Side-chain swaps in a minibinder for L-threonylcarbamoyladenylate synthase

The target is L-threonylcarbamoyladenylate synthase from a Flavobacteriaceae bacterium.

Target sequence: MEKIINEVENALSVLKSGGIILYPTDTIWGIGCDATNDDAILRINRLKDRDTSEPMLSLINNSKMLDKYLHVKPAFINNVLKEISNPTTIIYSNPKNISKLLISKENTVAFRIVKDNFCSRLISRIQKPIVSTSANMHDKKYPINFKEIDERILKGVDYIVNLPNKSISNLPSTIIKVNKKGEITKLR

Starting binder sequence: MMDEDELYQEAYHLFHKVRPKLKDEKERRRLKRFFRKQMESAKNPEDLEKVIKILKKKLKKLE

Predicted complex (target, then binder):
């Protein structure tokens, strides 16, 4: 418990300074930053050799945060969230108060609600979404453990959270999209 | 006892804790070159433990 609190404080300081962190998530190792910081988002894209045409997702820690970052929260979203049993990213329409670099050409944003101890605490402290992208170079395999993370990433981030990644599957999240009619499409 | 993966993570964690506490960019570049060389030459867990010990000593002097 004390180590997690220390790591949250250290990561928080880096995020508030506009930095990039490597951190454990409820899925695989992630690279992240303050979702409202354009320069940090661009830094992550450059670090990964990532094309900016497909926006990264962000982590939030509860559905009430959607009120801050969506013009209109989907009416049925609580029912969808209640039935989710695995880490799931949801693509929402009409975002606000978040970096335009995270908004698709279709005017959508991707959020995943996390419940793990580290990420949930960090989000509660920063009170903002935290960008999350997998800790691999673009088009390369996802790392199974820490030592498989490419050295460019390990050297290029500002801080590495010193906690184990204890996710069950070590696989990326499921992705669903909610359309205008409330229909759900599984994308991954 | 830390396994190899945990030692690797600890070394990089400490590197990123020490680096921003150094007062100037020349010192930060020197640390980066030192760390790169040590990690490239590391062949076993004991090599990683030596890097970690050095970084912990340096961090303690800076705090």
């Amino acid at each position: 418990m004390e180590k997690i609190i220390n790591e949250v404080e250290n990561a928080l300081s880096v995020l508030k300074s506009g930095g990039i962190i490597l951190y454990p998530t409820d899925t695989i190792w992630g690279i992240g930053c303050d979702a409202t910081n354009d320069d940090a988002i661009l830094r992550i894209n450059r670090l990964k050799d990532r094309d900016t045409s497909e926006p990264m997702l962000s982590l939030i820690n509860n559905s009430k945060m959607l009120d801050k970052y969506l013009h209109v929260k989907p009416a049925f979203i609580n029912n969808v969230l209640k039935e989710i049993s695995n880490p799931t990213t949801i693509i929402y329409s009409n975002p606000k108060n978040i970096s335009k670099l995270l908004i698709s050409k279709e005017n959508t944003v991707a959020f995943r609600i996390v419940k793990d101890n580290f990420c949930s605490r960090l989000i509660s402290r920063i009170q903002k979404p935290i960008v999350s992208t997998s800790a691999n170079m673009h088009d390369k395999k996802y790392p199974i453990n820490f030592k498989e993370i490419d050295e460019r990433i390990l050297k290029g981030v500002d801080y590495i959270v010193n906690l184990p990644n204890k996710s069950i599957s070590n696989l990326p999240s499921t992705i669903i999209k909610v359309n205008k009619k409330g229909e759900i499409t599984k994308l991954r | 006892m830390m396994d190899e993966d945990e030692l690797y993570q600890e070394a990089y964690h400490l590197f990123h804790k020490v680096r921003p506490k150094l007062k100037d960019e020349k010192e930060r570049r020197r640390l980066k070159r030192f760390f790169r060389k040590q990690m490239e030459s590391a062949k076993n867990p004991e090599d990683l433990e030596k890097v970690i010990k050095i970084l912990k000593k340096k961090l303690k002097k800076l705090e």

Every structure here is computed, and every statement about binding rests on a prediction of the interface, not a measurement.

What does E10D/Y12E, in the binder's first helix, do to the starting design?

Result: Predicted affinity falls sharply, and the candidate cannot be placed reliably on the target. In the starting design, binder E10 hydrogen-bonds to target N162, while Y12 lies against target F146, L154 and I160. Burying a charged glutamate in that hydrophobic patch is probably costly, though the swaps are not separated here. The starting design remains the incumbent, the best so far.

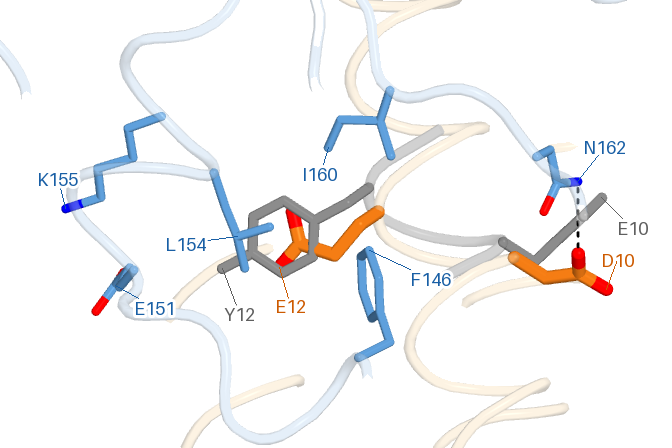
Y12E and E10D near target F146, L154, I160 and N162, with old side chains gray, new ones orange and target residues blue. Only one of the repeated predictions is pictured each time, with dashes for its possible hydrogen bonds; the text goes by what most predictions agree on, which may be fewer bonds.

How does K17V, farther along the first helix, fare?

Result: It is favored by the calculation and joins the incumbent. The lysine only grazes target N10 and Y159, and the valine keeps just a light touch on Y159. No new contact accounts for the gain, though a compact, uncharged side chain may suit this edge of the interface.

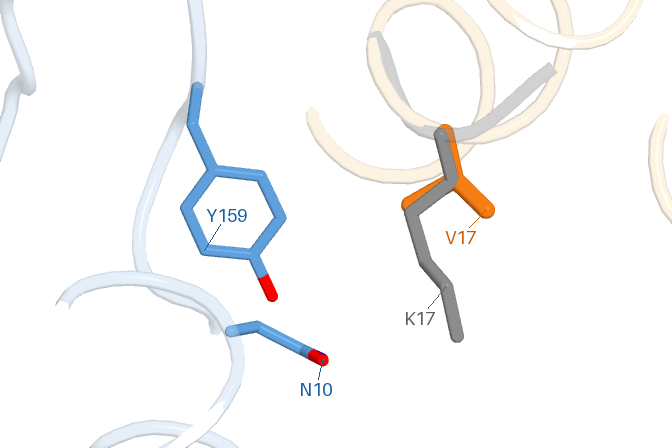
K17V with target N10 and Y159.

What about H16M, next door?

Result: The swap is predicted to diminish binding greatly. Binder H16 hydrogen-bonds to the backbone of target L154 and V157 and nestles against K155, D158, Y159 and I160, where a target helix gives way to a loop. Methionine retains only the packing with D158 and I160. Losing both the polar bonds and the ring's broad fit likely explains the drop.

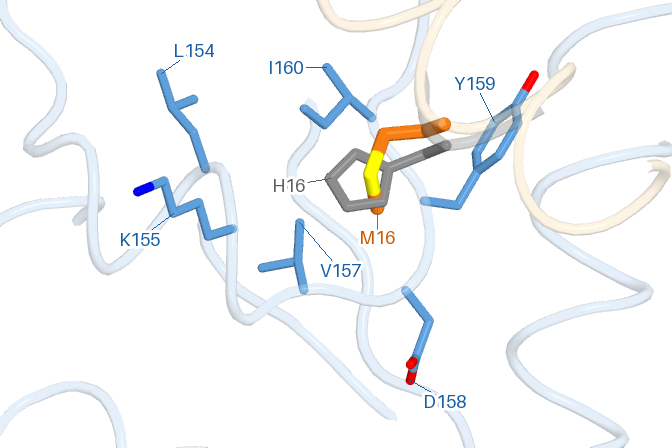
H16M beside target L154, K155 and V157 through I160.

What happens with Y12D/H13R/R36K, which spans the first and second helices?

Result: The calculation strongly disfavors it and finds no dependable binding arrangement. Position 12 again trades its ring for an acid. Binder H13 had rested on target Y159 and N162 and hydrogen-bonded to the backbone of I160, a fit that a long arginine may not reproduce. R36K keeps a positive charge where the incumbent has one near target K155. No single swap can be blamed.

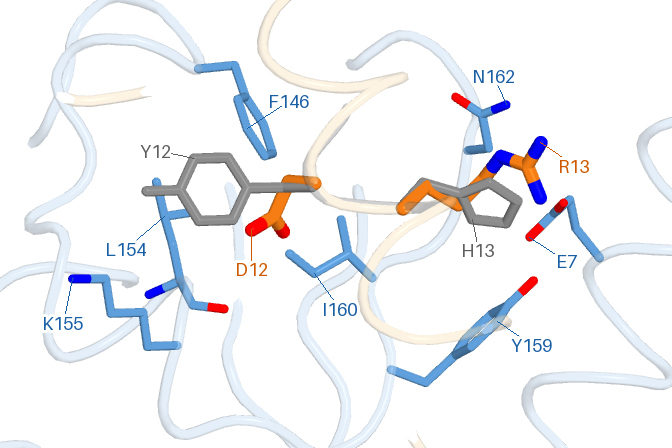
Y12D and H13R, laid onto the earlier design's pose, near target F146, L154, Y159, I160 and N162.

How does D5N/H16F/R36K compare with the incumbent?

Result: Predicted affinity falls steeply, and the binder's position becomes uncertain. Binder D5, early in the first helix, had touched target N145 and F146 and hydrogen-bonded to the backbone of F146 and K147. Aspartate suits the exposed amide groups at the start of a helix, and neutral asparagine may hold them less well. Phenylalanine also cannot form the hydrogen bonds of H16, but these possible costs are entangled with each other and with R36K.

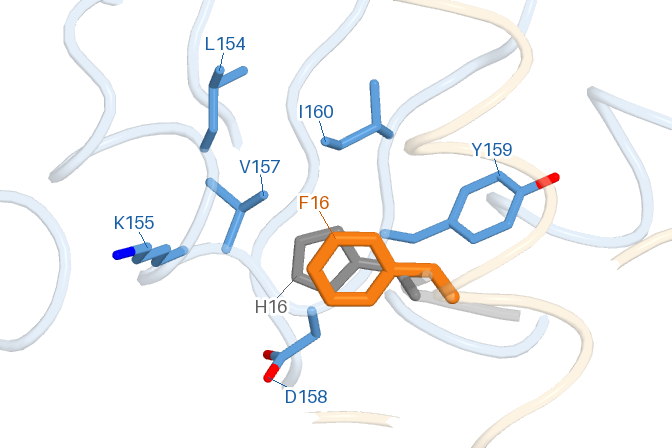
H16F with target L154, K155 and V157 through I160.

What follows from E4K/E10D, both in the first helix?

Result: The pair is predicted to diminish binding. Binder E4 forms a salt bridge with target K147, whereas lysine, carrying the same charge as that partner, makes no lasting contact. D10 keeps the hydrogen bond to target N162. The lost bridge is visible, but this candidate cannot show whether it causes the decline.

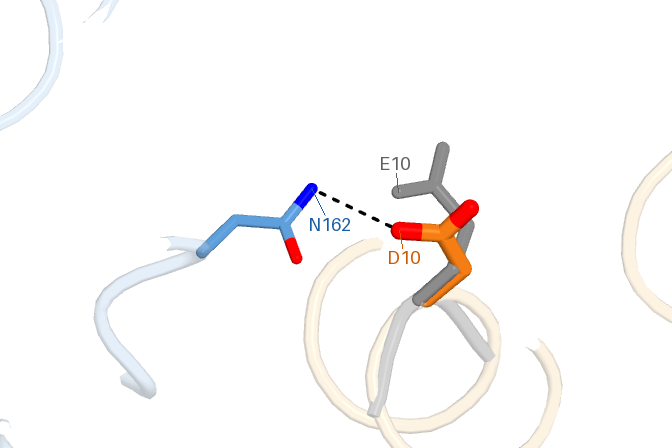
E10D, from the E4K/E10D candidate, with target N162.

And E10D by itself?

Result: It is disfavored by the calculation. Aspartate still hydrogen-bonds to target N162, so the contacts offer no clear explanation, although aspartate generally supports the middle of a helix less well than glutamate. The previous decline therefore need not have come from E4K.

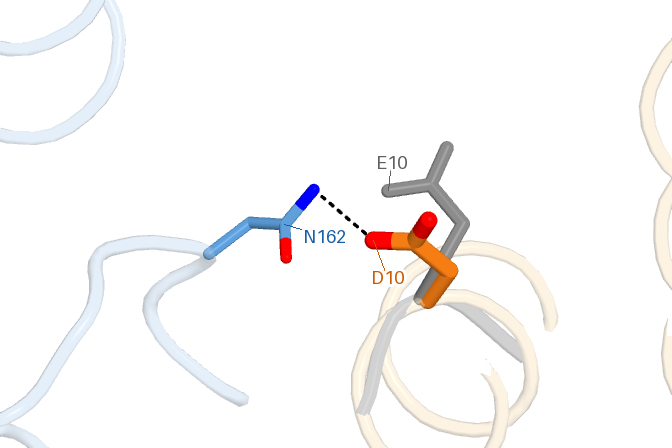
E10D alone, with target N162.

What does Q9H do in the middle of the first helix?

Result: Predicted affinity rises, and the swap is carried forward alongside K17V. Glutamine lies against target W29 and F146 and hydrogen-bonds to the backbone of V161 and L163. Histidine gives up the L163 bond, keeps the rest and adds packing against N162. A small, flat ring plausibly fits these aromatic neighbors better while still satisfying the V161 backbone.

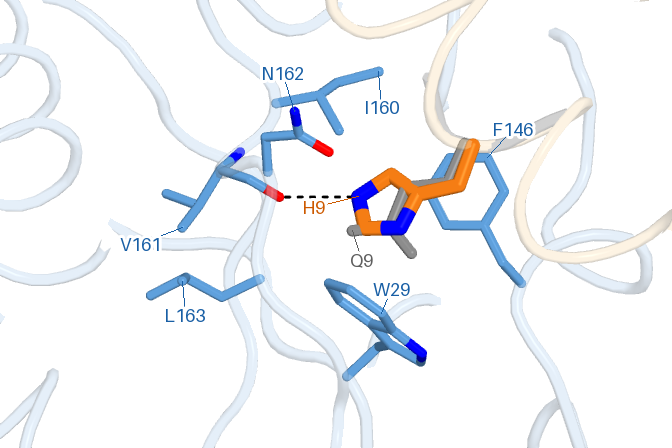
Q9H among target W29, F146 and I160 through L163.

How does E4Q, near the binder's N-terminus, turn out?

Result: Predicted affinity is essentially unchanged, and the incumbent keeps E4. The salt bridge with target K147 dwindles to a faint contact with glutamine. That bridge appears to contribute little, as is common for charge pairs exposed to water.

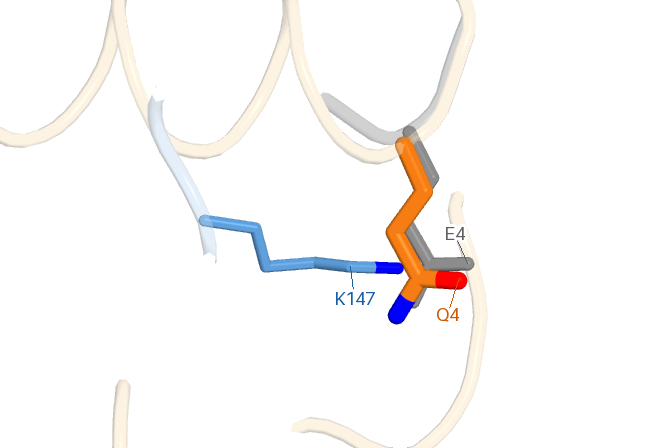
E4Q with target K147.

What is the effect of Y12H/H16L/R19K, all along the first helix?

Result: The calculation rates it about level with the incumbent, so it is not adopted. H12 still meets target F146 and L154 but loses I160. L16 forfeits the backbone hydrogen bond to target L154 and the contact with D158, packing instead on V157, Y159 and I160. Neither residue at position 19 engages the target steadily, and binder E40 no longer sits close to the like-charged target E151.

Histidine at 16 is thus replaceable in this combination. Branched leucine may fill the site better than methionine did, or the accompanying changes may offset a loss.

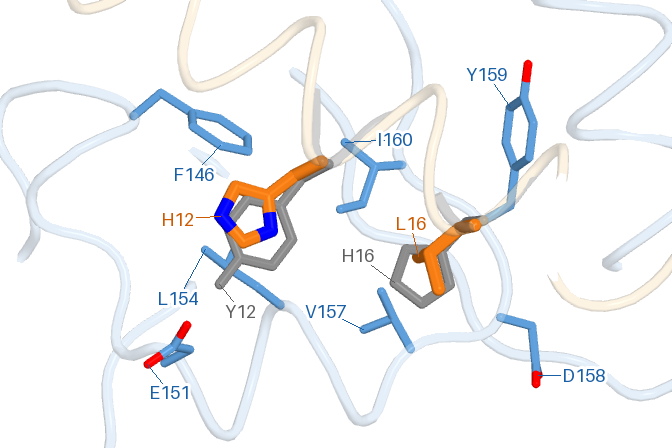
H16L and Y12H near target F146, L154, V157, Y159 and I160.

How is Y8E/E10Y/R19M, also in the first helix, judged?

Result: It is heavily disfavored by the calculation, with no trustworthy placement on the target. Binder Y8 had covered target F146 and K147, and glutamate offers no comparable nonpolar surface. E10Y replaces the partner of target N162 with a bulky ring, while position 19 had no stable contact to lose. Y8E is a plausible culprit, but it is not isolated.

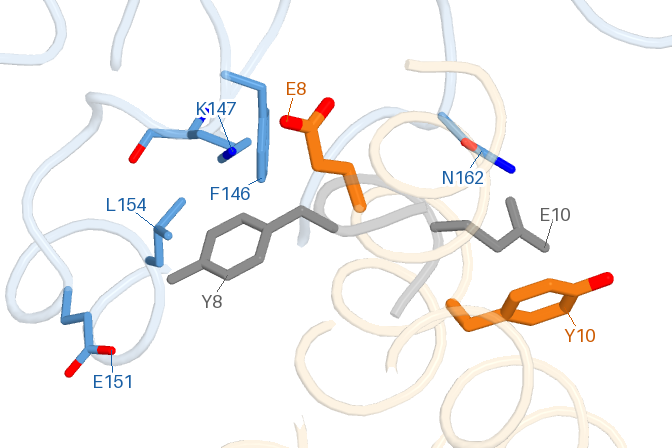
Y8E and E10Y, overlaid on the earlier design's pose, near target F146, K147 and N162.

What does V17Y bring?

Result: It is predicted to diminish binding, and valine stays. The tyrosine packs properly against target Y159, which valine only brushes, and binder Y12 gains a hydrogen bond to target E151. However, binder H16 loses its own contact with Y159. The larger ring may be displacing a more useful neighbor, so added contact is not automatically a gain.

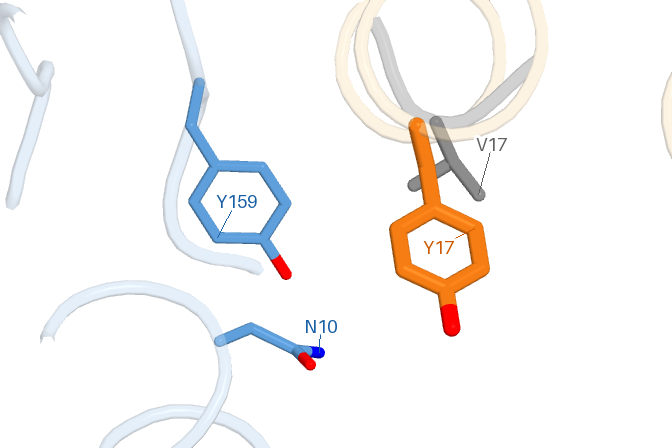
V17Y with target N10 and Y159.

What comes of E10L/K32E, with a swap in each of the first two helices?

Result: The pair is predicted to boost binding, and both swaps enter the incumbent. Leucine gives up the hydrogen bond to target N162 and hardly touches it, while neither residue at position 32 holds a steady target contact in this comparison. The contacts do not explain the gain. Leucine's strong preference for helices might help, as might the charge reversal, but neither can be credited alone.

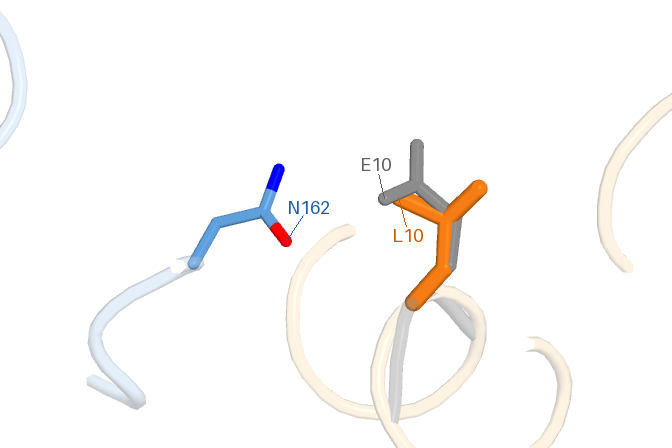
E10L with target N162.

Where does E4I/Y8A, at the start of the first helix, leave the design?

Result: Predicted affinity falls a long way. Isoleucine loses the salt bridge and only skims target K147. Binder Y8 had spread across target F146, K147 and L154, while alanine reaches only F146. Since E4Q shed the bridge at no evident cost, the missing ring is the likelier cause, although I4 was not tested separately.

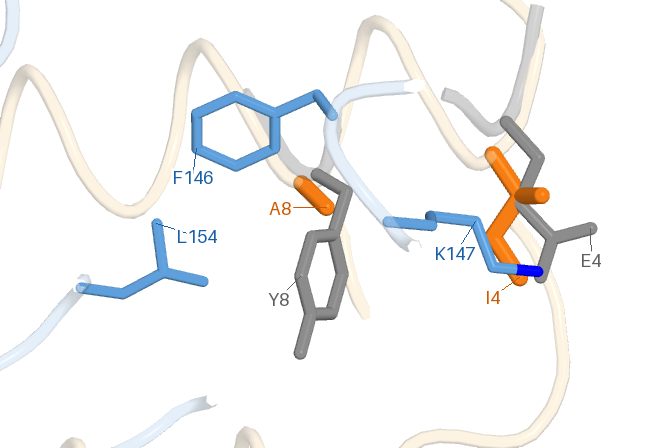
Y8A and E4I with target F146, K147 and L154.

How does Y8F/H13Y, which exchanges rings in the first helix, perform?

Result: It is predicted to diminish binding severely, and no convincing complex emerges. Y8F removes only a hydroxyl from the ring lying on target F146, K147 and L154. H13Y puts a longer ring between target Y159 and N162 and removes the histidine that bonds to the I160 backbone. That seems the more disruptive change, but the pair cannot settle it.

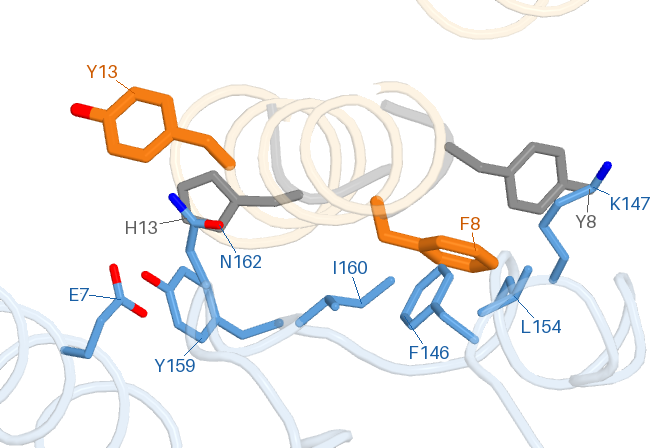
Y8F and H13Y, superimposed on the earlier design's pose, near target F146, K147, Y159, I160 and N162.

What does the calculation make of H9Y?

Result: The swap is strongly disfavored. Tyrosine keeps the histidine's contacts with target F146 and N162 and its bond to the V161 backbone. It adds packing on I160 and V161 and a bond to the L163 backbone, but loses W29. Both glutamine and histidine reach W29, which suggests that this contact matters, or that tyrosine is too large to sit comfortably here.

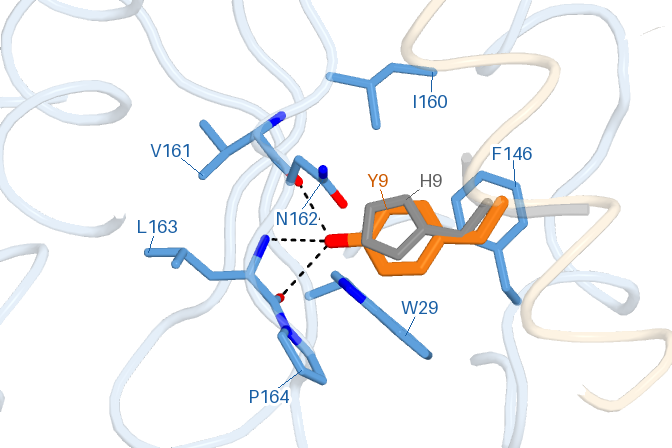
H9Y among target W29, F146 and I160 through P164.

What about R19K/R36T/E40R, mostly in the second helix?

Result: Predicted affinity rises, and all three swaps are kept. Binder E40 had sat near the like-charged target E151, and arginine turns that into a salt bridge, though it also approaches the positive K155. T36 hydrogen-bonds to target K155, which R36 only brushed. K19 loses the arginine's faint contacts with target K155 and V157. Better polar pairing along this target helix probably helps, but the credit belongs to the set.

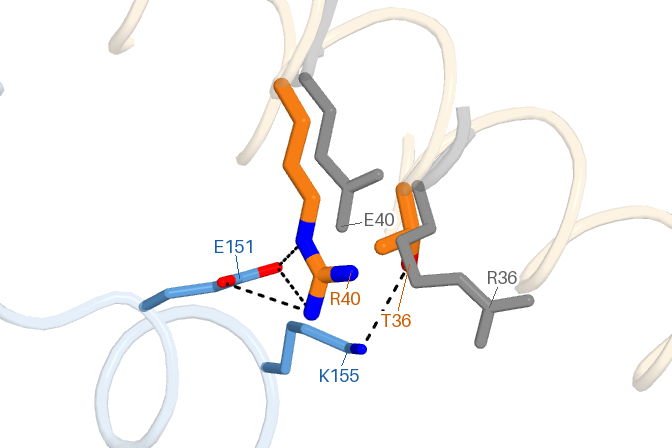
E40R and R36T with target E151 and K155.

How does D5F, early in the first helix, fare?

Result: It is predicted to diminish binding, so aspartate stays. Phenylalanine still touches target N145 and K147, but loses the packing with F146 and the hydrogen bonds to the F146 and K147 backbone. Binder Y8 gains contact with target L154, apparently too little to compensate. This site seems to call for a hydrogen-bond acceptor more than for hydrophobic bulk.

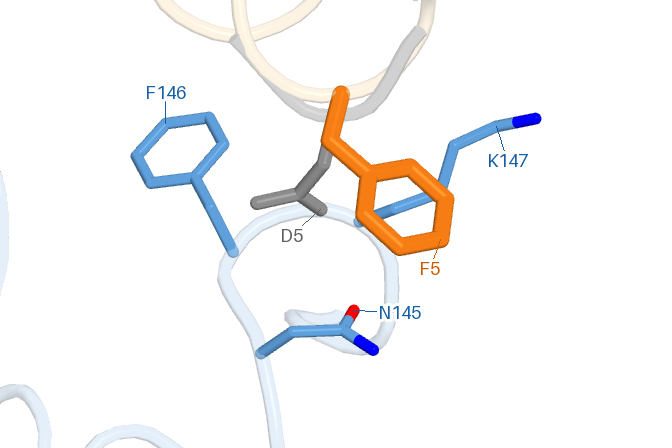
D5F with target N145, F146 and K147.

The best design overall carries Q9H/E10L/K17V/R19K/K32E/R36T/E40R. The calculation favors it by a wide margin over the start and models its interface with confidence.

Final binder sequence: MMDEDELYHLAYHLFHVVKPKLKDEKERRRLERFFTKQMRSAKNPEDLEKVIKILKKKLKKLE

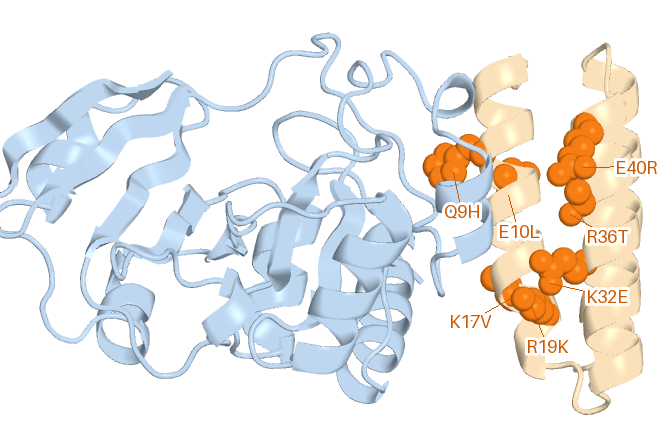
The whole final complex, with the target pale blue, the binder pale orange and side chains that differ from the start as orange spheres.

So what does this target want from a binder?

The predictions favor a helix that combines rings with hydrogen bonds to the target's backbone. Binder Y8 and Y12 cover the hydrophobic patch around target F146. D5 supplies an acceptor for the backbone of target F146 and K147. Histidines at 9, 13 and 16 offer compact, polar rings that bond to the backbone from target L154 to V161, with H9 also reaching W29. H12 and L16 are tolerated together in one combination.

Around this core, the predictions favor a compact valine at 17 and, as part of a pair, leucine at 10, while the salt bridge from E4 looks optional. On the second helix, the favored combinations place R40 opposite target E151 and T36 beside K155, which E32 also touches in the final model.

They argue against tyrosine at 9 or 17, methionine at 16, phenylalanine at 5 and aspartate at 10. Acids at 8 or 12, alanine at 8 and larger residues at 13 also look risky, though that evidence comes only from combined swaps.